A tutorial on a small helical binder for a TIGR04076 family protein

The target is a TIGR04076 family protein from a Thermococci archaeon, and the sequence shown may be one domain of it. The binder is a minibinder of 66 residues. Every verdict on binding below comes from a computed prediction, and the structures are modelled too; nothing here is measured.

Target sequence: MKMKKVYITIVEIGGECHKHKVGDRFVMEDGTIYDPDGKGICIYALNAIMPMLPLKETDVAEKDHWIYKYKDFLCPDINGRAIFRIEPAEDDKK

Starting binder sequence: PSPEIDQQYERQVDATVFLARYFGARRYRGFARSVVAQVEELVERGEISERVARRLYRRLRPVIRQ

A model of the two together, with the target as the first chain:
């Protein structure tokens, strides 16, 4: 099993979300989320994306699994409608 | 009900079940219980289809029972 660095980026806010703004970005390594700007992460958003994180940071799912195709996940606070982009870091090029 | 919410929670459950099968159910029981609570709240608000919710509960039951 190989572990990857994962980026978590707010890419869209479709309503009123007072915890985050577009462009907020967090880094996950080895099961740990780091917050480079020191702003904090909304626990409701974290709760909504938690099951995806282990699949995003490992290679355990088969190569045609949807986890590798789908990267945008919705926060359950539908009034805020924040979308979190979860994707592994690529070392070289796109 | 919202098709976006239905799909989001289908994916959350699929991921949770996968993790429980791959890494062991006991470590991911907390994830499974959290997803059940989230789905129950969405049913009360009418945001997720009741048919979808029943299927998700059925999929999560083995993870929670172990």
């Amino acid at each position: 099993m190989k572990m990857k660095k994962v980026y978590i980026t707010i890419v869209e806010i479709g309503g009123e979300c007072h915890k985050h703004k577009v462009g907020d970005r967090f880094v996950m390594e080895d099961g740990t989320i780091y917050d480079p700007d020191g702003k904090g992460i909304c626990i409701y958003a974290l709760n909504a994306i938690m099951p995806m994180l282990p699949l995003k940071e490992t290679d355990v799912a088969e190569k045609d699994h949807w986890i590798y195709k789908y990267k945008d996940f919705l926060c359950p606070d539908i009034n805020g409608r924040a979308i979190f982009r979860i994707e592994p870091a690529e070392d070289d090029k796109k | 009900p919202s098709p976006e919410i239905d799909q989001q929670y289908e994916r959350q459950v699929d991921a949770t079940v996968f993790l429980a099968r791959y890494f062991g159910a006991r470590r991911y029981r907390g994830f499974a219980r959290s997803v059940v609570a989230q789905v129950e709240e969405l049913v009360e608000r009418g945001e997720i289809s009741e048919r979808v919710a029943r299927r998700l509960y059925r999929r999560l039951r083995p993870v929670i029972r172990q």

In the starting model, the binder's first two helices meet the target. On helix 1, Q8 H-bonds to the backbone of target L74, and Q12 to that of target A48. R11 and D14 both touch target W66, F18 lies against target L55, V60 and A61, and L19 meets target P54 and L55. On helix 2, F31 rests on target M50, P51 and P54, while S34 and Q38 H-bond to target N47. Each step below tries one or two changes on the best design so far, called the reference.

Q: How does the change I to F at position 5, on helix 1, alter the interaction between binder and target?

A: It is predicted to leave the interaction about as it was, so the reference stays. I5 only grazes target L74, whereas F5 lies against target L74, P76 and I78. The larger aromatic ring finds more surface, but the added contact brings no predicted gain.

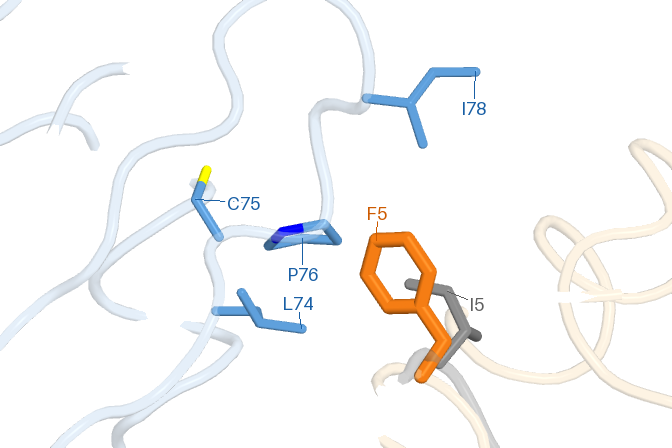
I to F at position 5, with the old side chain in gray, the new one in orange and target L74, C75, P76 and I78 in blue. Here and below, any dashes link polar atoms that lie close in one sampled model; the text goes by what most predictions agree on, which may be fewer bonds.

Q: How do F to L at position 18 (helix 1) and F to K at position 31 (helix 2), made together, compare with the reference?

A: The pair is predicted to outperform it by a wide margin and becomes the new reference. L18 gives up target L55 but keeps V60 and A61 and gains H65. K31 still touches target M50 and P51, and adds H-bonds to N47 and its backbone. A lysine can pair greasy contact with polar bonding, which F cannot, though the step doesn't show which change matters more.

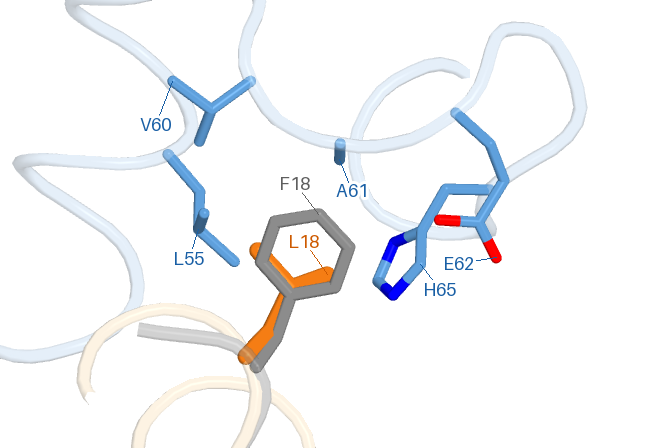
F to L at position 18, near target L55, V60, A61, E62 and H65.

Q: Is the variant with L to I at position 18 and S to D at position 34 worse at binding the target than the reference?

A: Yes, it is predicted to be far worse, and the reference stays. L18 had been touching target V60, A61 and H65, and S34 had been close to target N47. The model places neither new side chain with confidence, so the contacts can't explain the loss or divide it between the two changes.

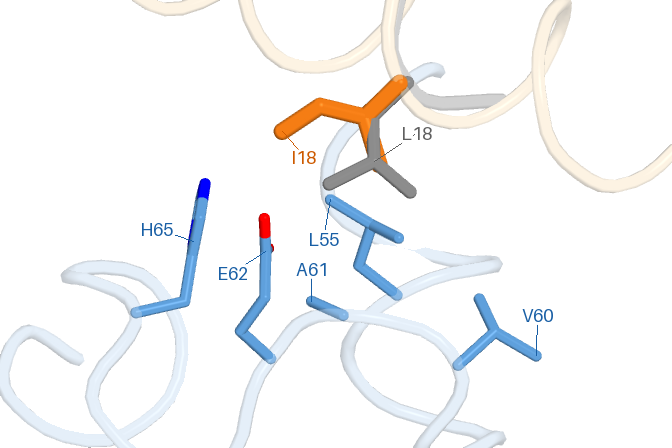
L to I at position 18, near target L55, V60, A61, E62 and H65.

Q: Tighter or looser binding after Q to E at position 12, on helix 1?

A: Much looser, by prediction, and the reference is kept. E12 still touches target A48 and P51, just as Q12 does, but Q8 loses its H-bond to the backbone of target A48 and I5 loses target P76. The two side chains are close in size, so the likely problem is the negative charge that E brings.

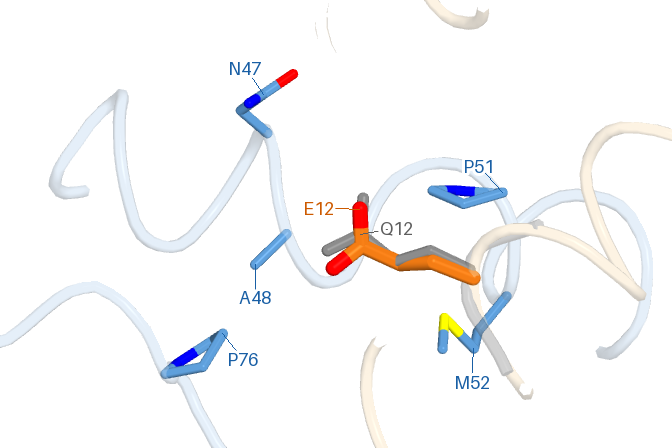
Q to E at position 12, near target N47, A48, P51, M52 and P76.

Q: Do R to M at position 11 and Y to N at position 22, both on helix 1, reduce the binder's affinity for the target?

A: No, the prediction leaves it about as it is, and the reference doesn't change. M11 meets the same three target residues as R11: W66, Y70 and F73. N22 keeps contact with target V60 but loses the H-bond to its backbone. It seems that a positive charge isn't needed at position 11, although a small effect from one change could hide the other's.

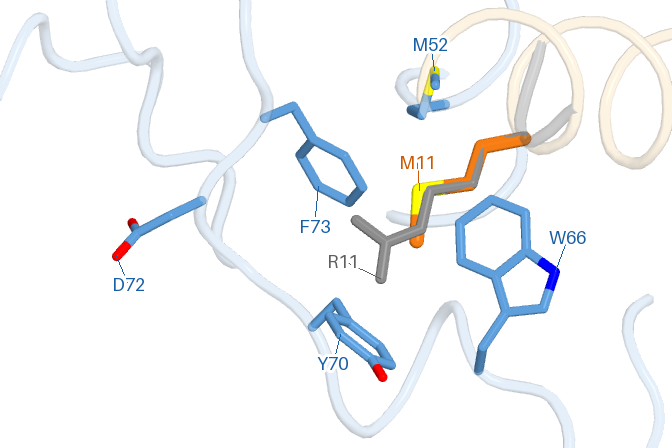
R to M at position 11, near target M52, W66, Y70, D72 and F73.

Q: How do D to Y at position 14 (helix 1) and Y to F at position 28 (helix 2) alter the interaction?

A: They are predicted to weaken it greatly, so the reference stays. D14 H-bonds to target H65 and W66 and also lies against W66, while Y28 only skims target P54. Neither new side chain is modelled with confidence. Y is much bulkier than D and lacks its charge, which may cost those H-bonds, but the two changes aren't separated.

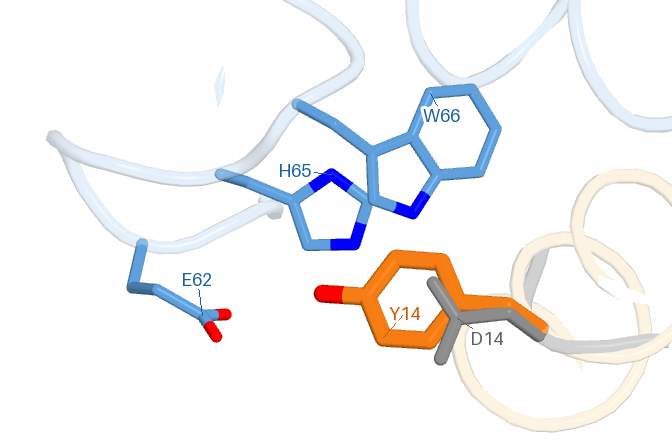
D to Y at position 14, the variant laid onto the earlier design's pose, near target E62, H65 and W66.

Q: How does K to R at position 31, on helix 2, compare with the reference?

A: It is predicted to fall far short, and K31 stays. K31 H-bonds to target N47 and its backbone while resting on target M50 and P51; R31 has no reliable modelled position. Both side chains are positively charged, so charge alone can't be what this spot asks for. The larger head of R may simply fit less well.

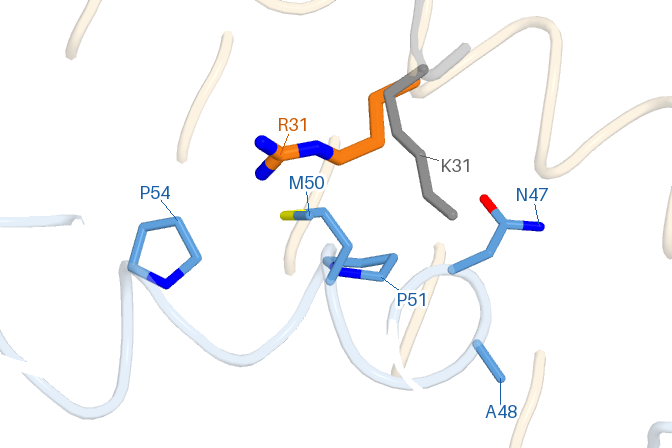
K to R at position 31, near target N47, A48, M50, P51 and P54.

Q: Is the variant with L to E at position 18 and E to V at position 47, in a loop, worse at binding than the reference?

A: Yes, far worse by prediction, and the reference holds. L18 sits against target V60, A61 and H65, and E47 just reaches target I78. The model is unsure where either replacement goes. A charged E is a poor match for greasy V60 and A61, a plausible reason, though V47 may share the blame.

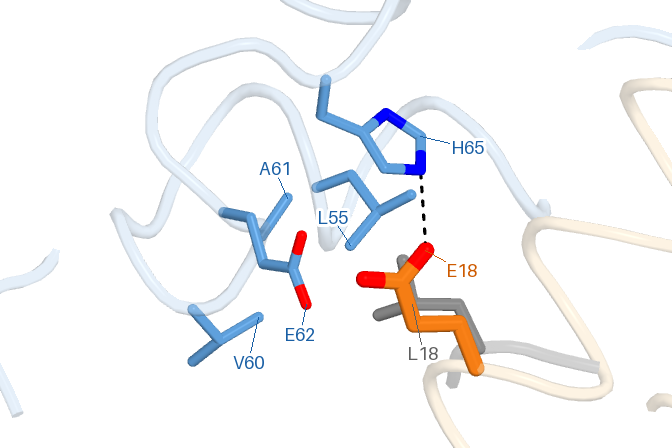
L to E at position 18, near target L55, V60, A61, E62 and H65.

Q: Tighter or looser binding after I to Y at position 5?

A: Much looser, according to the prediction, so I5 remains. Y5 actually touches more of the target than I5 does: L74, P76 and I78, plus an H-bond to the backbone of C75. Meanwhile Q8 and Y9 both lose target P76, and Q8 swaps its H-bond to the backbone of A48 for contact with F73. The contacts don't settle why the total falls so far.

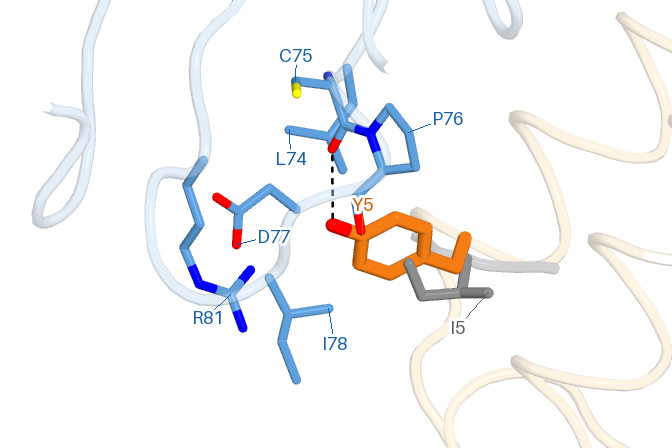
I to Y at position 5, near target L74, C75, P76, D77, I78 and R81.

Q: Do S to N at position 2, in a loop, and R to F at position 11 reduce the binder's affinity for the target?

A: No, they are predicted to raise it, and this design becomes the new reference. F11 touches target W66, Y70 and F73, the same trio as R11, but now an aromatic ring meets three others, a natural match. Neither S2 nor N2 holds a lasting contact with the target, so F11 is the likelier source of the gain, though that isn't proven.

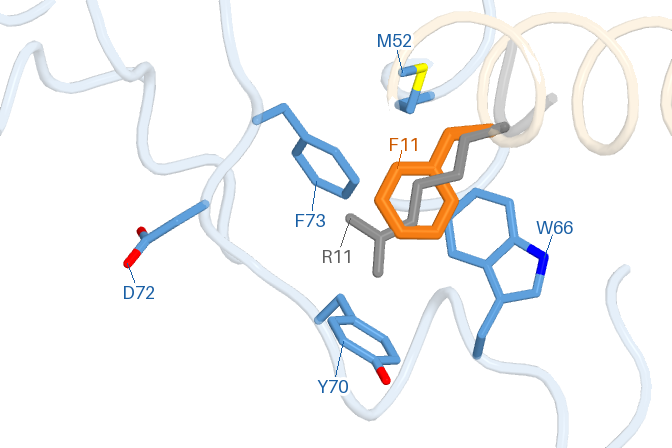
R to F at position 11, near target M52, W66, Y70, D72 and F73.

Q: How do L to F at position 19, on helix 1, and E to D at position 47 alter the interaction?

A: The interaction is predicted to be much weaker, and the reference stays. L19 lies against target P51, P54 and L55, while E47 makes slight contact with target I78. Neither replacement is placed with confidence. F is bulkier than L and may not fit the same space, but D47 can't be ruled out as a cause.

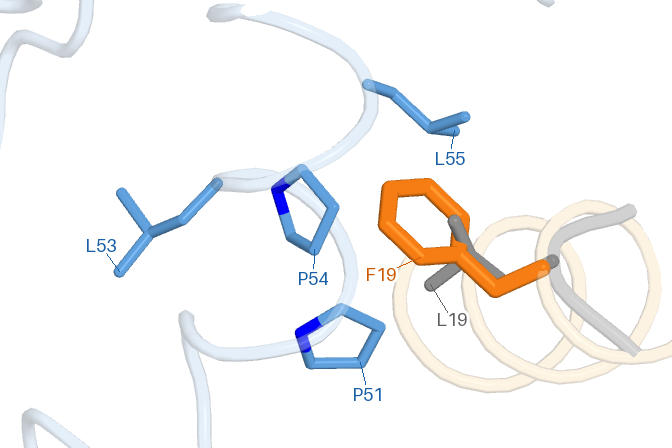
L to F at position 19, the variant laid onto the earlier design's pose, near target P51, L53, P54 and L55.

Q: How does Q to E at position 12, now tried beside F11, compare with the reference?

A: It is predicted to underperform, plainly this time rather than hugely, so Q12 stays. E12 keeps target A48 and P51 but loses M52. Elsewhere E4 loses target L74 and I5 loses P76. An added negative charge again looks like the likely cost, since the side chain's size hardly changes.

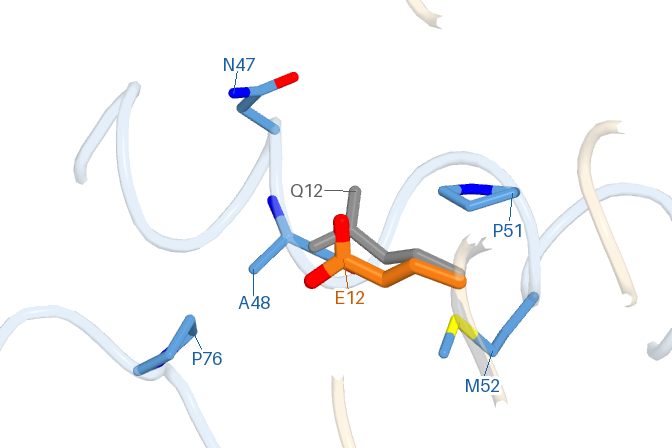
Q to E at position 12, near target N47, A48, P51, M52 and P76.

Q: Is the variant with L to H at position 42, on helix 2, worse at binding than the reference?

A: No, it is predicted to be better, and it becomes the new reference. L42 has no lasting contact with the target, while H42 rests on target P76. I5 also reaches I78 and S34 H-bonds to N47, though E4 gives up its salt bridge with R81. The new contact at P76 may help.

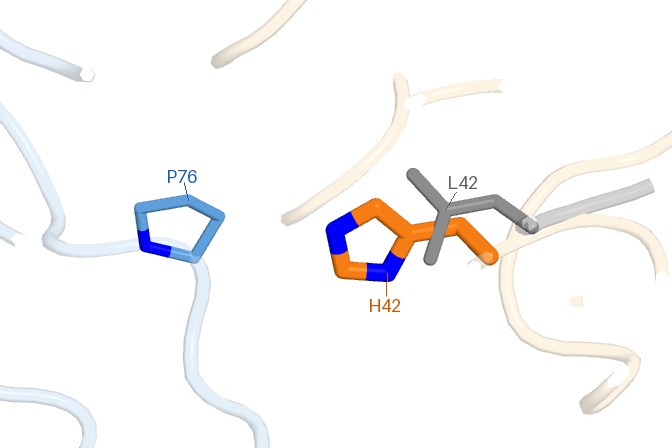
L to H at position 42, near target P76.

Q: Tighter or looser binding after H to I at position 42?

A: Neither, really; the prediction comes out about level, and H42 stays in the reference. I42 loses target P76, Q12 loses its H-bond to the backbone of A48 and its contact with M52, and Y22 loses M1. Since the result holds anyway, the contact between H42 and P76 can't be essential, and the contacts don't explain the tie.

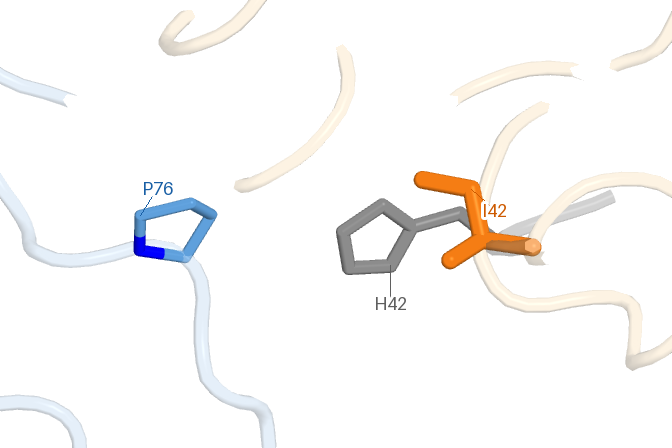
H to I at position 42, near target P76.

Q: Do Y to H at position 9, on helix 1, and K to S at position 31 reduce the binder's affinity for the target?

A: Yes, the predicted drop is large, and the reference stays. Y9 had been resting on target P76, and K31 had been H-bonding to N47 and its backbone while touching M50 and P51. Both replacements lose all steady contact. S is probably too short to do the work of K, but H9 may add to the damage.

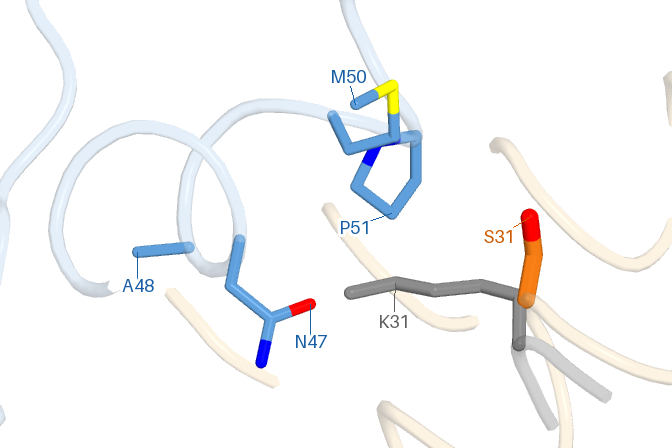
K to S at position 31, near target N47, A48, M50 and P51.

Q: How does E to V at position 47, made alone, alter the interaction?

A: It is predicted to weaken it, so E47 stays. V47 still touches target I78, as E47 does, while H42 loses target P76. The side chain's own contact survives, so the loss of its charge is one possible reason.

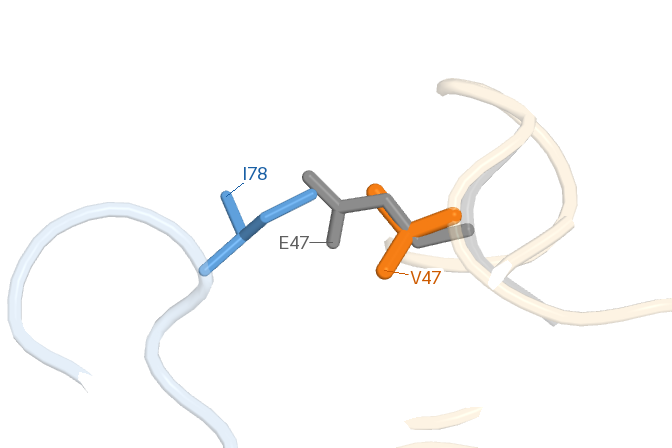
E to V at position 47, near target I78.

Q: How do F to Q at position 11 and K to M at position 31 compare with the reference?

A: The pair is predicted to do far worse, and the reference is unchanged. Q11 keeps target W66 and F73 but drops Y70. M31 keeps M50 and P51 but loses both H-bonds at N47. M can supply greasy contact but not the polar bonding of K, a likely part of the loss; how much belongs to Q11 is unknown.

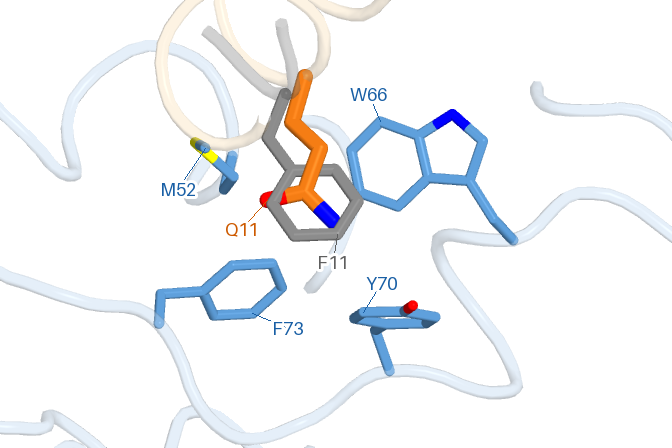
F to Q at position 11, near target M52, W66, Y70 and F73.

Q: Is the variant with Q to T at position 12 and L to I at position 19 worse at binding than the reference?

A: Yes, far worse by prediction, and the reference stays. T12 keeps its H-bond to the backbone of target A48 and its contact with A48 and P51, but loses M52, perhaps because T is shorter. I19 keeps all three of L19's contacts: P51, P54 and L55. Q8 also loses its H-bond to the backbone of A48. This step alone doesn't assign the blame.

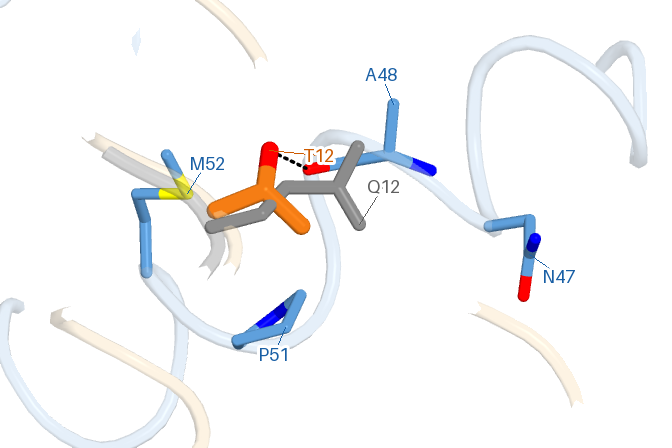
Q to T at position 12, near target N47, A48, P51 and M52.

Q: Tighter or looser binding after L to I at position 19 and Q to H at position 38, on helix 2?

A: Neither, by prediction; the design ranks about level, and the reference stands. I19 again meets target P51, P54 and L55, a greasy side chain of the same size as L. H38 leaves the edge of N47 for target Y44. With I19 tolerated here, T12 becomes the likelier culprit in the previous step, unless H38 is masking a cost.

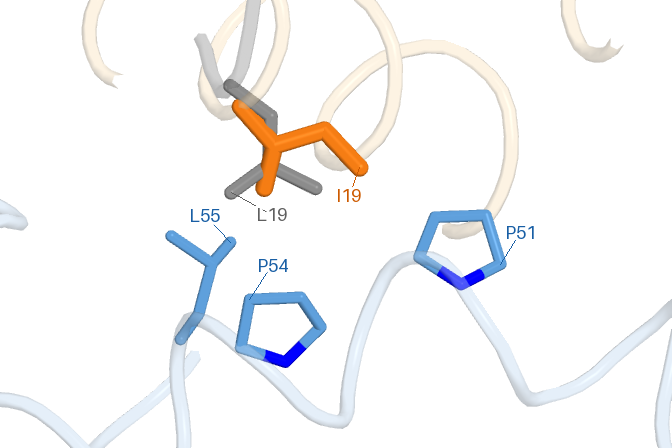
L to I at position 19, near target P51, P54 and L55.

The best design overall is therefore the one that brought in H42. It differs from the start by N2, F11, L18, K31 and H42, and it is predicted to bind far better than the start, with a confidently modelled interface.

Final binder sequence: PNPEIDQQYEFQVDATVLLARYFGARRYRGKARSVVAQVEEHVERGEISERVARRLYRRLRPVIRQ

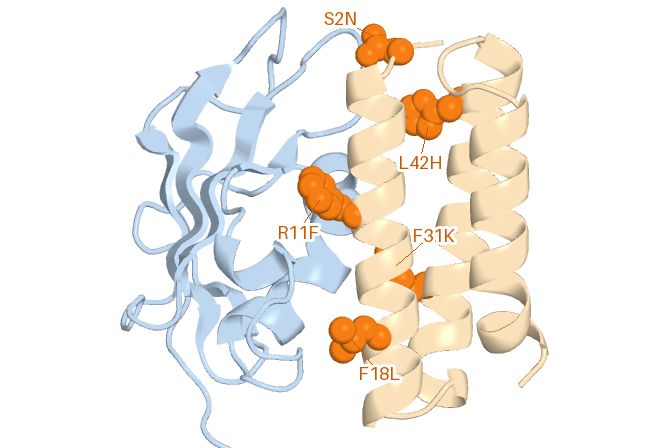
The whole final complex, with the target in pale blue, the binder in pale orange and the side chains that differ from the start as orange spheres.

What does this target want from a binder? The predictions favor K at position 31, where it can H-bond to target N47 and rest on M50 and P51. R alone does far worse there, and S and M each sit in pairs that fail badly. Position 12 favors a neutral, polar Q beside target A48, P51 and M52; E loses both times, and T is doubtful. Position 11 faces the aromatic target residues W66, Y70 and F73 and seems to favor F, while M roughly matches R and Q appears only in a failing pair.

Position 18 suits L near target V60, A61 and H65; I and E both appear in much weaker pairs, so their share is unsettled. Position 19 wants a greasy side chain of modest size against P51, P54 and L55: I is tolerated, while F is suspect. D14, with its H-bonds to target H65 and W66, looks worth keeping, though its only test came with a second change. At position 5, I or F serves and Y is best avoided. E47 is better kept than swapped for V. At position 42, H and I come out level, so H isn't a strict need. Above all, extra contacts don't guarantee a better prediction, as Y5 shows.